Researcher: The target is a DUF1476 domain-containing protein from Alphaproteobacteria, possibly a single domain of it: MKHATASSTAPASGIDADPRDNVIAYRNMLAGLWASRLMQIPDDAIQSYVAAVHQADLGEPRCDGVVEKLFGDLNRCGVSISREEVRRKLCEFHSRAIMQTRETD

The starting design is an 81-residue minibinder: NKEAKKRRELRKEAALNILFMRFLKKAIKNGEASKEEVEELYESIKSFYRSLRKKISGKDKKKLEKAFKELAEVAEKFLAQ

The two are predicted to dock like this:
């Protein structure tokens, strides 16, 4: 599989999108859930926040959009955290997403 | 158009919900998720599903319901152990 054809996270081809995009979406879900708990977002609003986190990933190289959104939202809500700490959490969630979605033989 | 924009956003949320369902199902089958992780993630995904199924209809709703049924079968069996 070649990465050269499309770098977009827009699954216009439907729900059965590229597996790599699926790992990133799962990572973003974990990150959004983590941040929503720190900010005490009500249960009925968590889904919209997770979707907004995933939207922040679009159009940006790598995960910079997600880092900036999480950092900004958390600090605006009074949760003291650095960009470096947010990036470390994203790396943790990325490793978990890869591990939990890998093929078993 | 306000209605068209809302429909696009709901389709995006539904697509994400289905992806989360597939990933959790796979994680359970792979033995890579603890009981605590499954309990936590399944409840979150279920909450998203309940909200979304009220707002969508037609083929999108059927796809969402099918994906959830498949996850629920695996997750509930796992959690009942």

How does it sit?

Modeller: Structures and outcomes here are computed, not measured, with each effect drawn from comparing predicted interfaces. On binder helix 1, Leu16 rests against target Ala51 and His54, Phe20 against target Met29 and Val50, and Phe23 against target Asn22, Tyr26 and Thr101. Binder Lys26, Asn30 and loop residue Glu32 hold the target's C-terminal tail. On helix 2, Glu37 pairs with target Arg96, while Ser44 meets target Leu33 and Phe48 covers target Ile46 and Gln47.

Researcher: Taking that as the parent sequence, is there any binding benefit from L24T?

Modeller: No predicted benefit, no harm. Leu24, on binder helix 1, has no stable target contact, and threonine only grazes target Tyr26. The parent sequence stays.

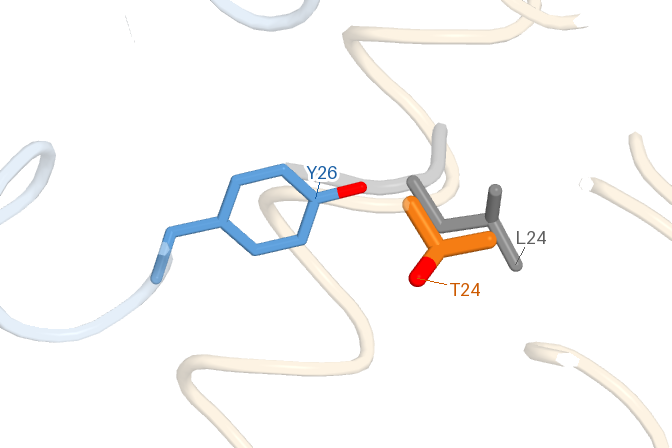
L24T beside target Tyr26, with the old side chain gray, the new one orange and target residues blue. Only one of the repeated predictions is pictured each time, with dashes for its possible hydrogen bonds; a bond that most other predictions lack is treated as absent in the text.

Researcher: Characterise the effect of A4E/F20L/N30S on binding.

Modeller: Unfavourable: predicted binding suffers, so the variant is dropped. It has no reliable pose. Binder Ala4 has no steady contact to lose, so shrinking Phe20 or disturbing Asn30's hydrogen bond to the target Arg102 backbone seems the likelier cause.

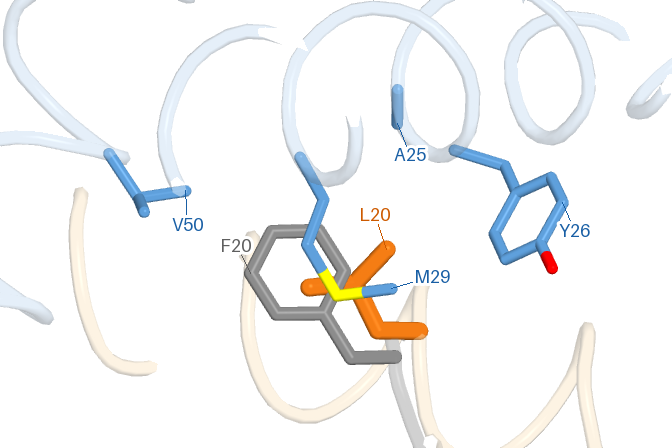
F20L near target Tyr26, Met29 and Val50.

Researcher: I'm worried R22H might wreck binding. Should I be?

Modeller: No, it's predicted to leave binding alone. Arg22 on binder helix 1 merely brushes target Ile15, and histidine makes no lasting contact. The parent sequence keeps arginine.

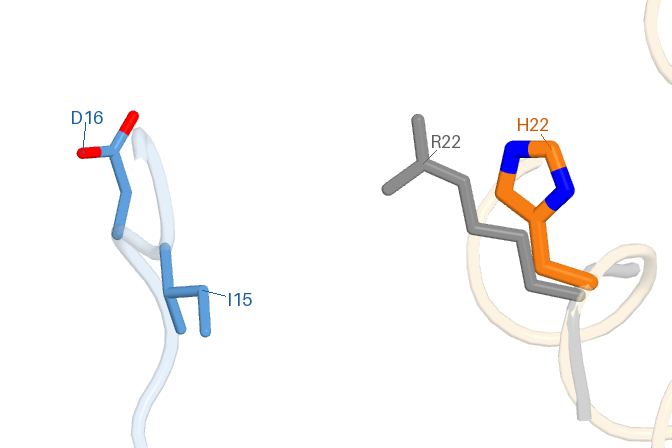
R22H near target Ile15 and Asp16.

Researcher: Is L24T/F48M harmful or helpful?

Modeller: Helpful, by prediction, and it becomes the parent sequence. Since L24T alone is neutral, F48M probably deserves the credit. Methionine keeps the ring's contacts with target Ile46 and Gln47, and its flexibility may fit them better. Binder Glu13 and Ser47 also gain contacts with target Ala51 and Asp43, respectively.

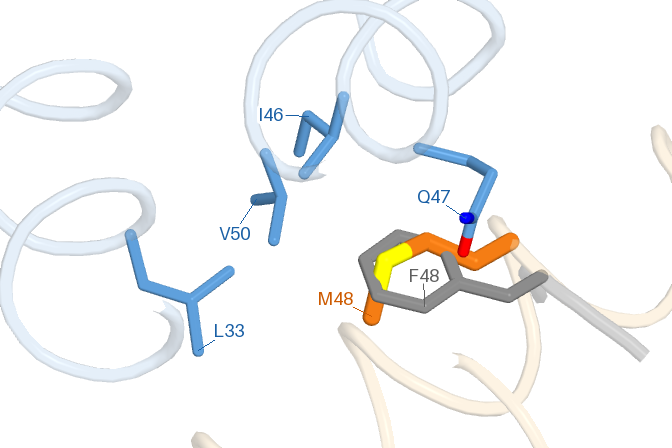
F48M among target Leu33, Ile46, Gln47 and Val50.

Researcher: Consider E37M. Does it raise, lower or preserve binding?

Modeller: It's predicted to lower it, so Glu37 stays. Methionine still lies against target Arg96 but cannot form glutamate's salt bridge, which suggests the charge matters. Binder Asn30 also lets go of target Thr104.

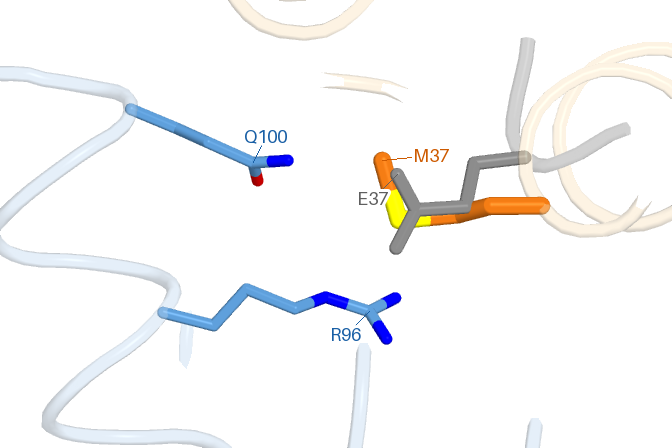
E37M beside target Arg96 and Gln100.

Researcher: Any binding benefit from L19F/L41M?

Modeller: None. It's a large predicted liability and is discarded. Binder Leu19 lightly touches target Asn22 and Ala25, while Leu41, on helix 2, skims the patch around target Leu30. The ring may be too bulky, but without a dependable pose neither mutation can be blamed.

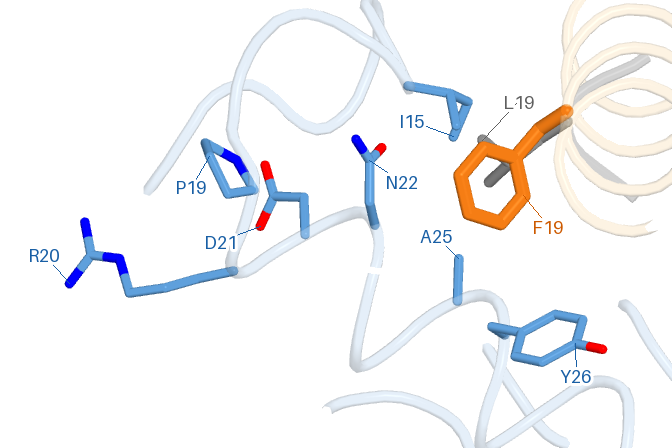
L19F near target Asn22, Ala25 and Tyr26.

Researcher: How would you characterise E37K?

Modeller: Strongly unfavourable: modelled binding suffers badly, and glutamate stays. No trustworthy pose emerges, but lysine would put a positive charge by target Arg96. Repulsion could explain why reversing the charge costs more than removing it.

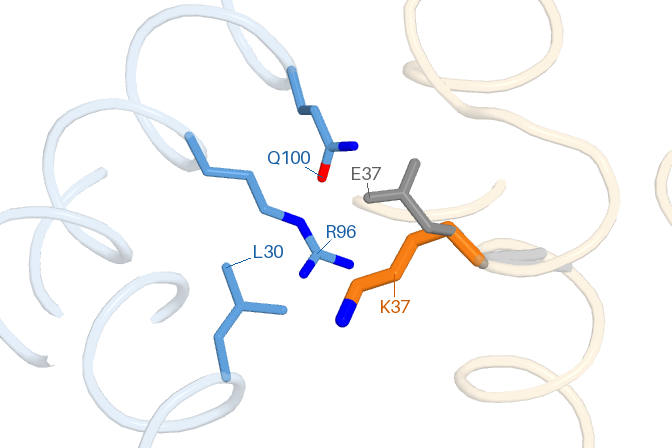
E37K laid onto the earlier design's pose, near target Leu30, Arg96 and Gln100.

Researcher: Should I worry that F20Y/F23W might wreck binding?

Modeller: Yes, binding is predicted to worsen, and neither is kept. Both larger rings retain their partners, and binder Tyr20 adds contact with target Tyr26 and a hydrogen bond to target His54. But binder Leu16 loses target Ala51, and binder Asn30 loses target Thr104. The added bulk may unsettle contacts elsewhere.

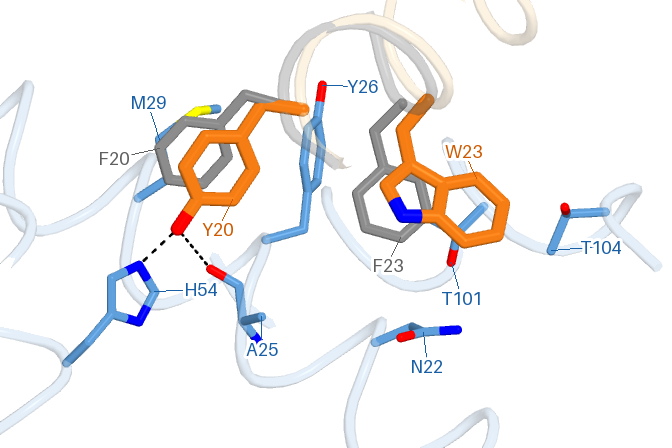
F20Y/F23W among target Asn22, Tyr26, Met29, His54 and Thr101.

Researcher: Does F23Y/K26Y help or harm?

Modeller: It's predicted to do great harm, and is dropped. The binder sits differently, with Tyr23 moving onto target Met29, Leu30 and Leu33. Binder Tyr26 offers target Glu103 a hydrogen bond where lysine makes a salt bridge. Either mutation could drive the rearrangement.

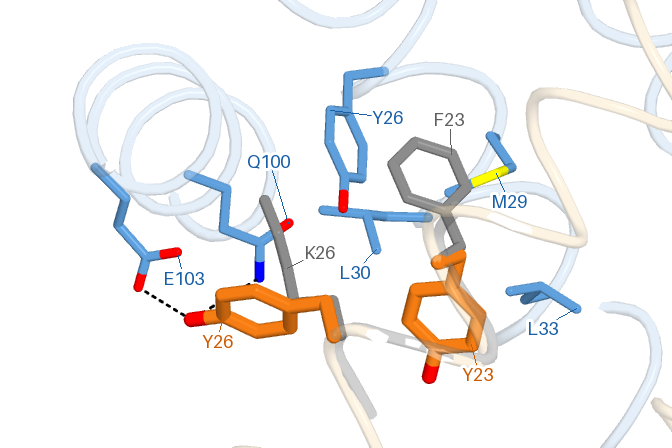
F23Y/K26Y, with the old binder laid onto the new pose, near target Met29, Leu30, Leu33 and Glu103.

Researcher: Does N30R raise, lower or preserve binding?

Modeller: It raises predicted binding and joins the parent sequence. Arginine keeps the hydrogen bond to the target Arg102 backbone and trades target Thr104 for a salt bridge with target Asp105. That pairing apparently outweighs having Arg102's positive charge nearby.

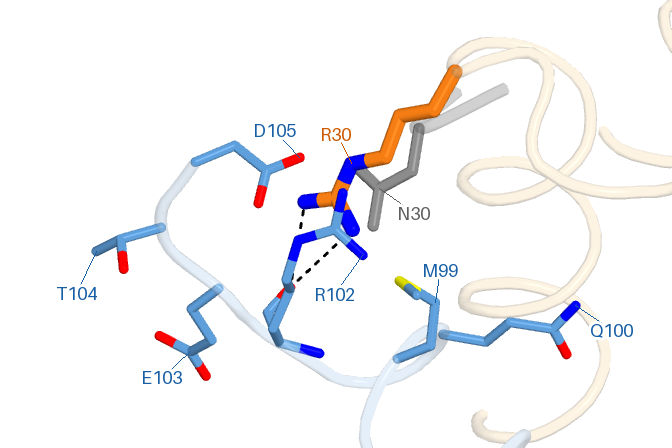
N30R beside target Arg102, Thr104 and Asp105.

Researcher: Does binding gain anything from E32Y/S44Y/S51H?

Modeller: Nothing. It's a severe predicted liability and isn't adopted. Binder Tyr32 forfeits the salt bridge to target Arg102. Binder Tyr44 swaps a hydrogen bond to target Arg37 for wider hydrophobic contact, and His51 on helix 2 bonds to target Gln47. The pose shifts and binder Asn17 loses its own bond to Gln47, so the new contacts may displace better ones.

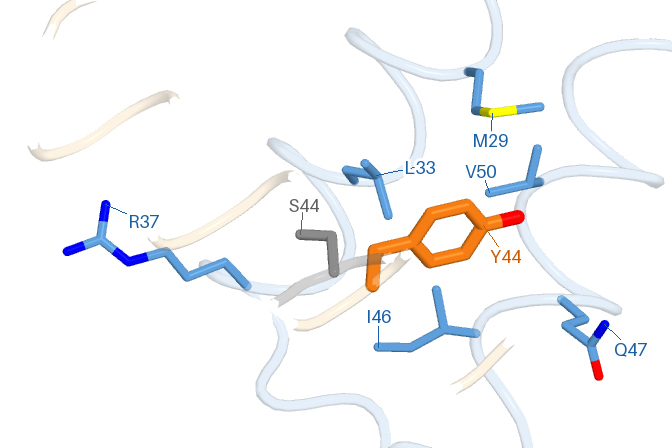
S44Y among target Met29, Leu33, Arg37, Ile46 and Val50.

Researcher: Characterise the effect of F23T.

Modeller: Favourable: predicted binding improves, and it's carried forward. Threonine keeps target Tyr26 and Thr101 and exchanges target Asn22 for Gln100. Binder Arg50 also gains a salt bridge with target Asp43. A smaller side chain may let the helices settle better.

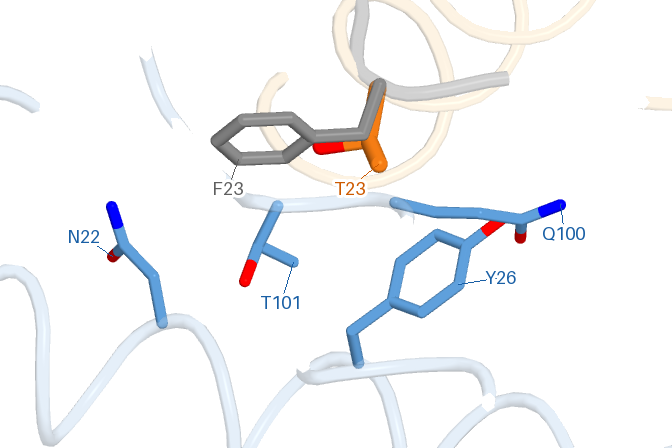
F23T among target Asn22, Tyr26, Gln100 and Thr101.

Researcher: I'm concerned about L16F/L19I. Should I be?

Modeller: Yes, binding is expected to worsen sharply, so both leucines stay. Binder Leu16 lies against target His54, and Leu19 against target Asn22. A ring or an earlier branch may fit poorly, but the variant can't be placed reliably enough to tell.

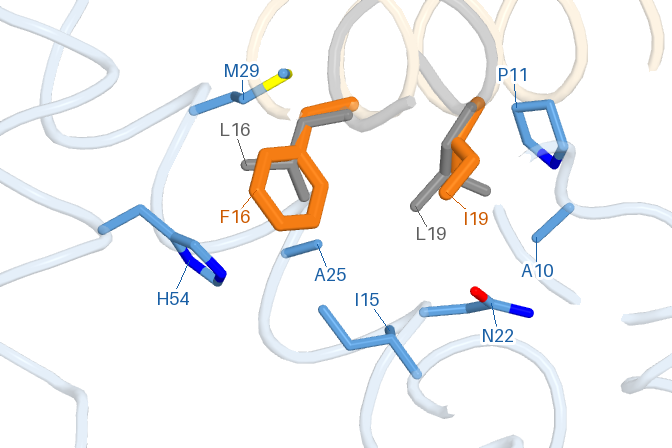
L16F/L19I near target Asn22, Ala25, Met29 and His54.

Researcher: Is E9Q/E40Q/S47A harmful or helpful?

Modeller: Helpful, the prediction suggests, and all three enter the parent sequence. Gln9 on binder helix 1 turns a faint contact with target Gln55 into a hydrogen bond. On helix 2, Ala47 sits more firmly against target Asp43 than serine does, while Gln40, like glutamate, only grazes target Arg37. Their contributions can't be separated.

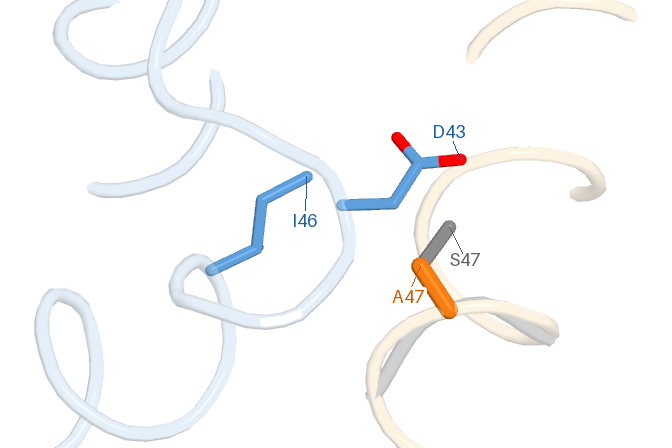
S47A beside target Asp43 and Ile46.

Researcher: Consider F20Y/R30K. Does binding rise, fall or hold?

Modeller: It's predicted to hold, and the parent sequence stands. Binder Tyr20 keeps target Met29 but trades packing against target Tyr26, Leu30 and Leu33 for Val50. Binder Lys30 loses the bridge to target Asp105, while binder Thr24 gains a hydrogen bond to target Tyr26. Gains and losses may cancel.

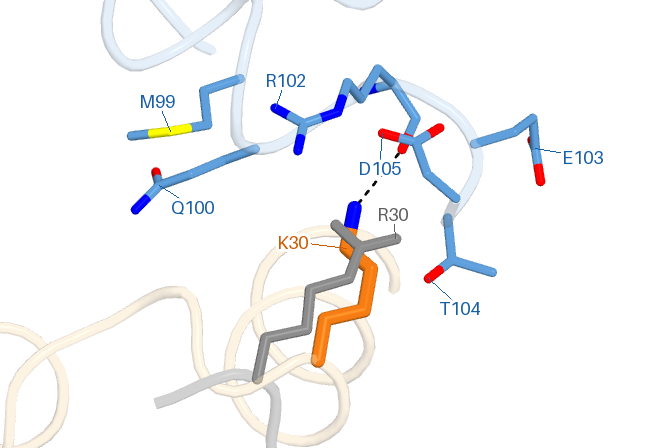
R30K beside target Arg102, Thr104 and Asp105.

Researcher: Any benefit from R30K alone?

Modeller: None. It's a predicted liability, so arginine stays. Lysine hydrogen-bonds to target Thr104 and the Met99 backbone, but loses target Arg102 and Asp105. Arginine's broad, forked tip may span those better. This also suggests F20Y compensates when the two are paired.

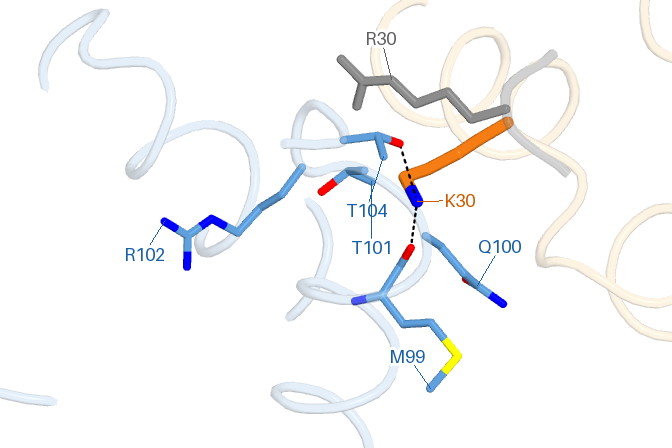
R30K, with the old binder laid onto the new pose, near target Met99, Arg102 and Thr104.

Researcher: Describe the effect of A47R on binding.

Modeller: Very unfavourable: computed binding falls steeply, and alanine stays. Arginine adds a salt bridge to target Asp43, but binder Glu13 loses its bond to target Gln47 and binder Met48 loses target Val50. Crowding is plausible, though the contacts hardly explain so large a fall.

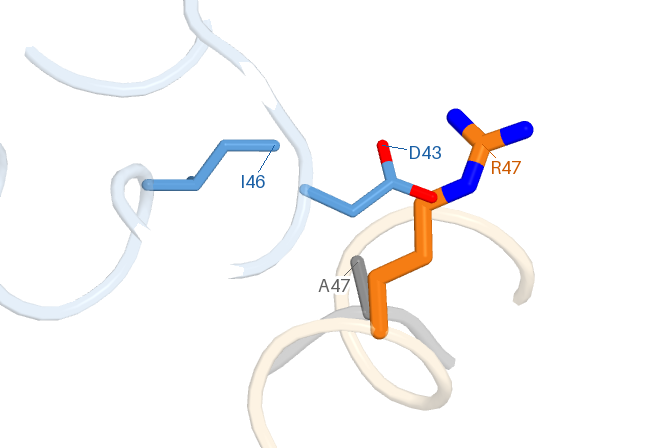
A47R beside target Asp43 and Ile46.

Researcher: Might E13D wreck binding?

Modeller: No, predicted binding is about the same. Glu13 on binder helix 1 hydrogen-bonds to target Gln47 and rests on Ala51. The shorter aspartate scarcely reaches either, so those contacts seem dispensable. The parent sequence is unchanged.

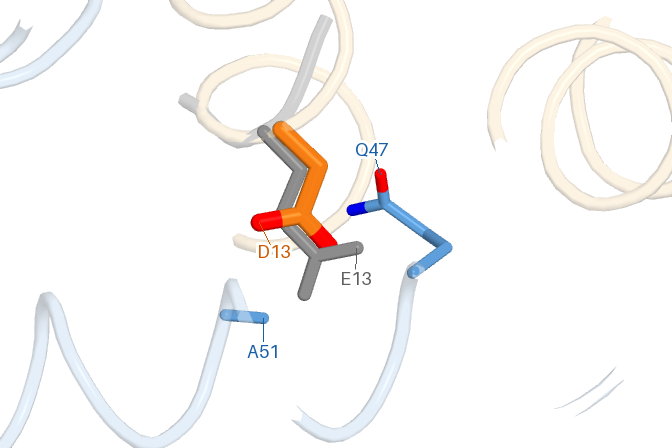
E13D near target Gln47 and Ala51.

Researcher: Which design is best overall?

Modeller: The one carrying E9Q/F23T/L24T/N30R/E40Q/S47A/F48M, which has a confidently modelled interface and is predicted to bind far better than the start: NKEAKKRRQLRKEAALNILFMRTTKKAIKRGEASKEEVEQLYESIKAMYRSLRKKISGKDKKKLEKAFKELAEVAEKFLAQ

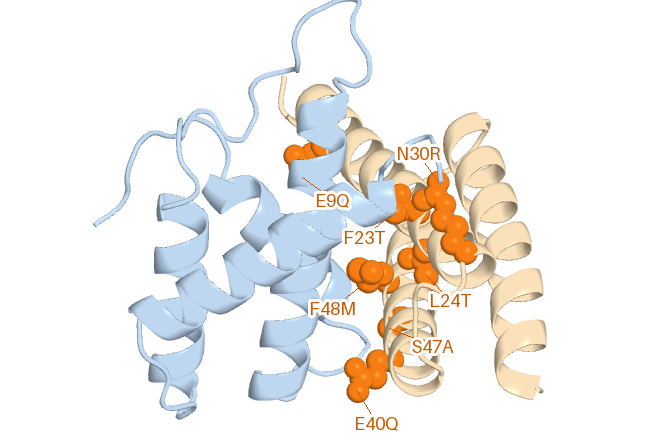
The final complex, with the target pale blue, the binder pale orange and side chains that differ from the start as orange spheres.

Researcher: What does this target want from a binder?

Modeller: The predictions favour a hydrophobic centre, with binder Phe20 and a flexible Met48 covering the patch around target Met29 and Leu33, flanked by leucines at binder positions 16 and 19. They favour small side chains at two spots: binder Thr23 against target Tyr26, Gln100 and Thr101, and binder Ala47 against target Asp43. Around these, they favour complementary charges, most clearly binder Glu37 with target Arg96 and binder Arg30 with target Asp105. Binder Glu32 and Arg50 add bridges to target Arg102 and Asp43.

They disfavour removing or reversing the charge at binder position 37, lysine alone at 30, and arginine at 47 despite its salt bridge. New or larger aromatic rings also mostly fare poorly, though they appear only in combined mutations, so that caution is less specific.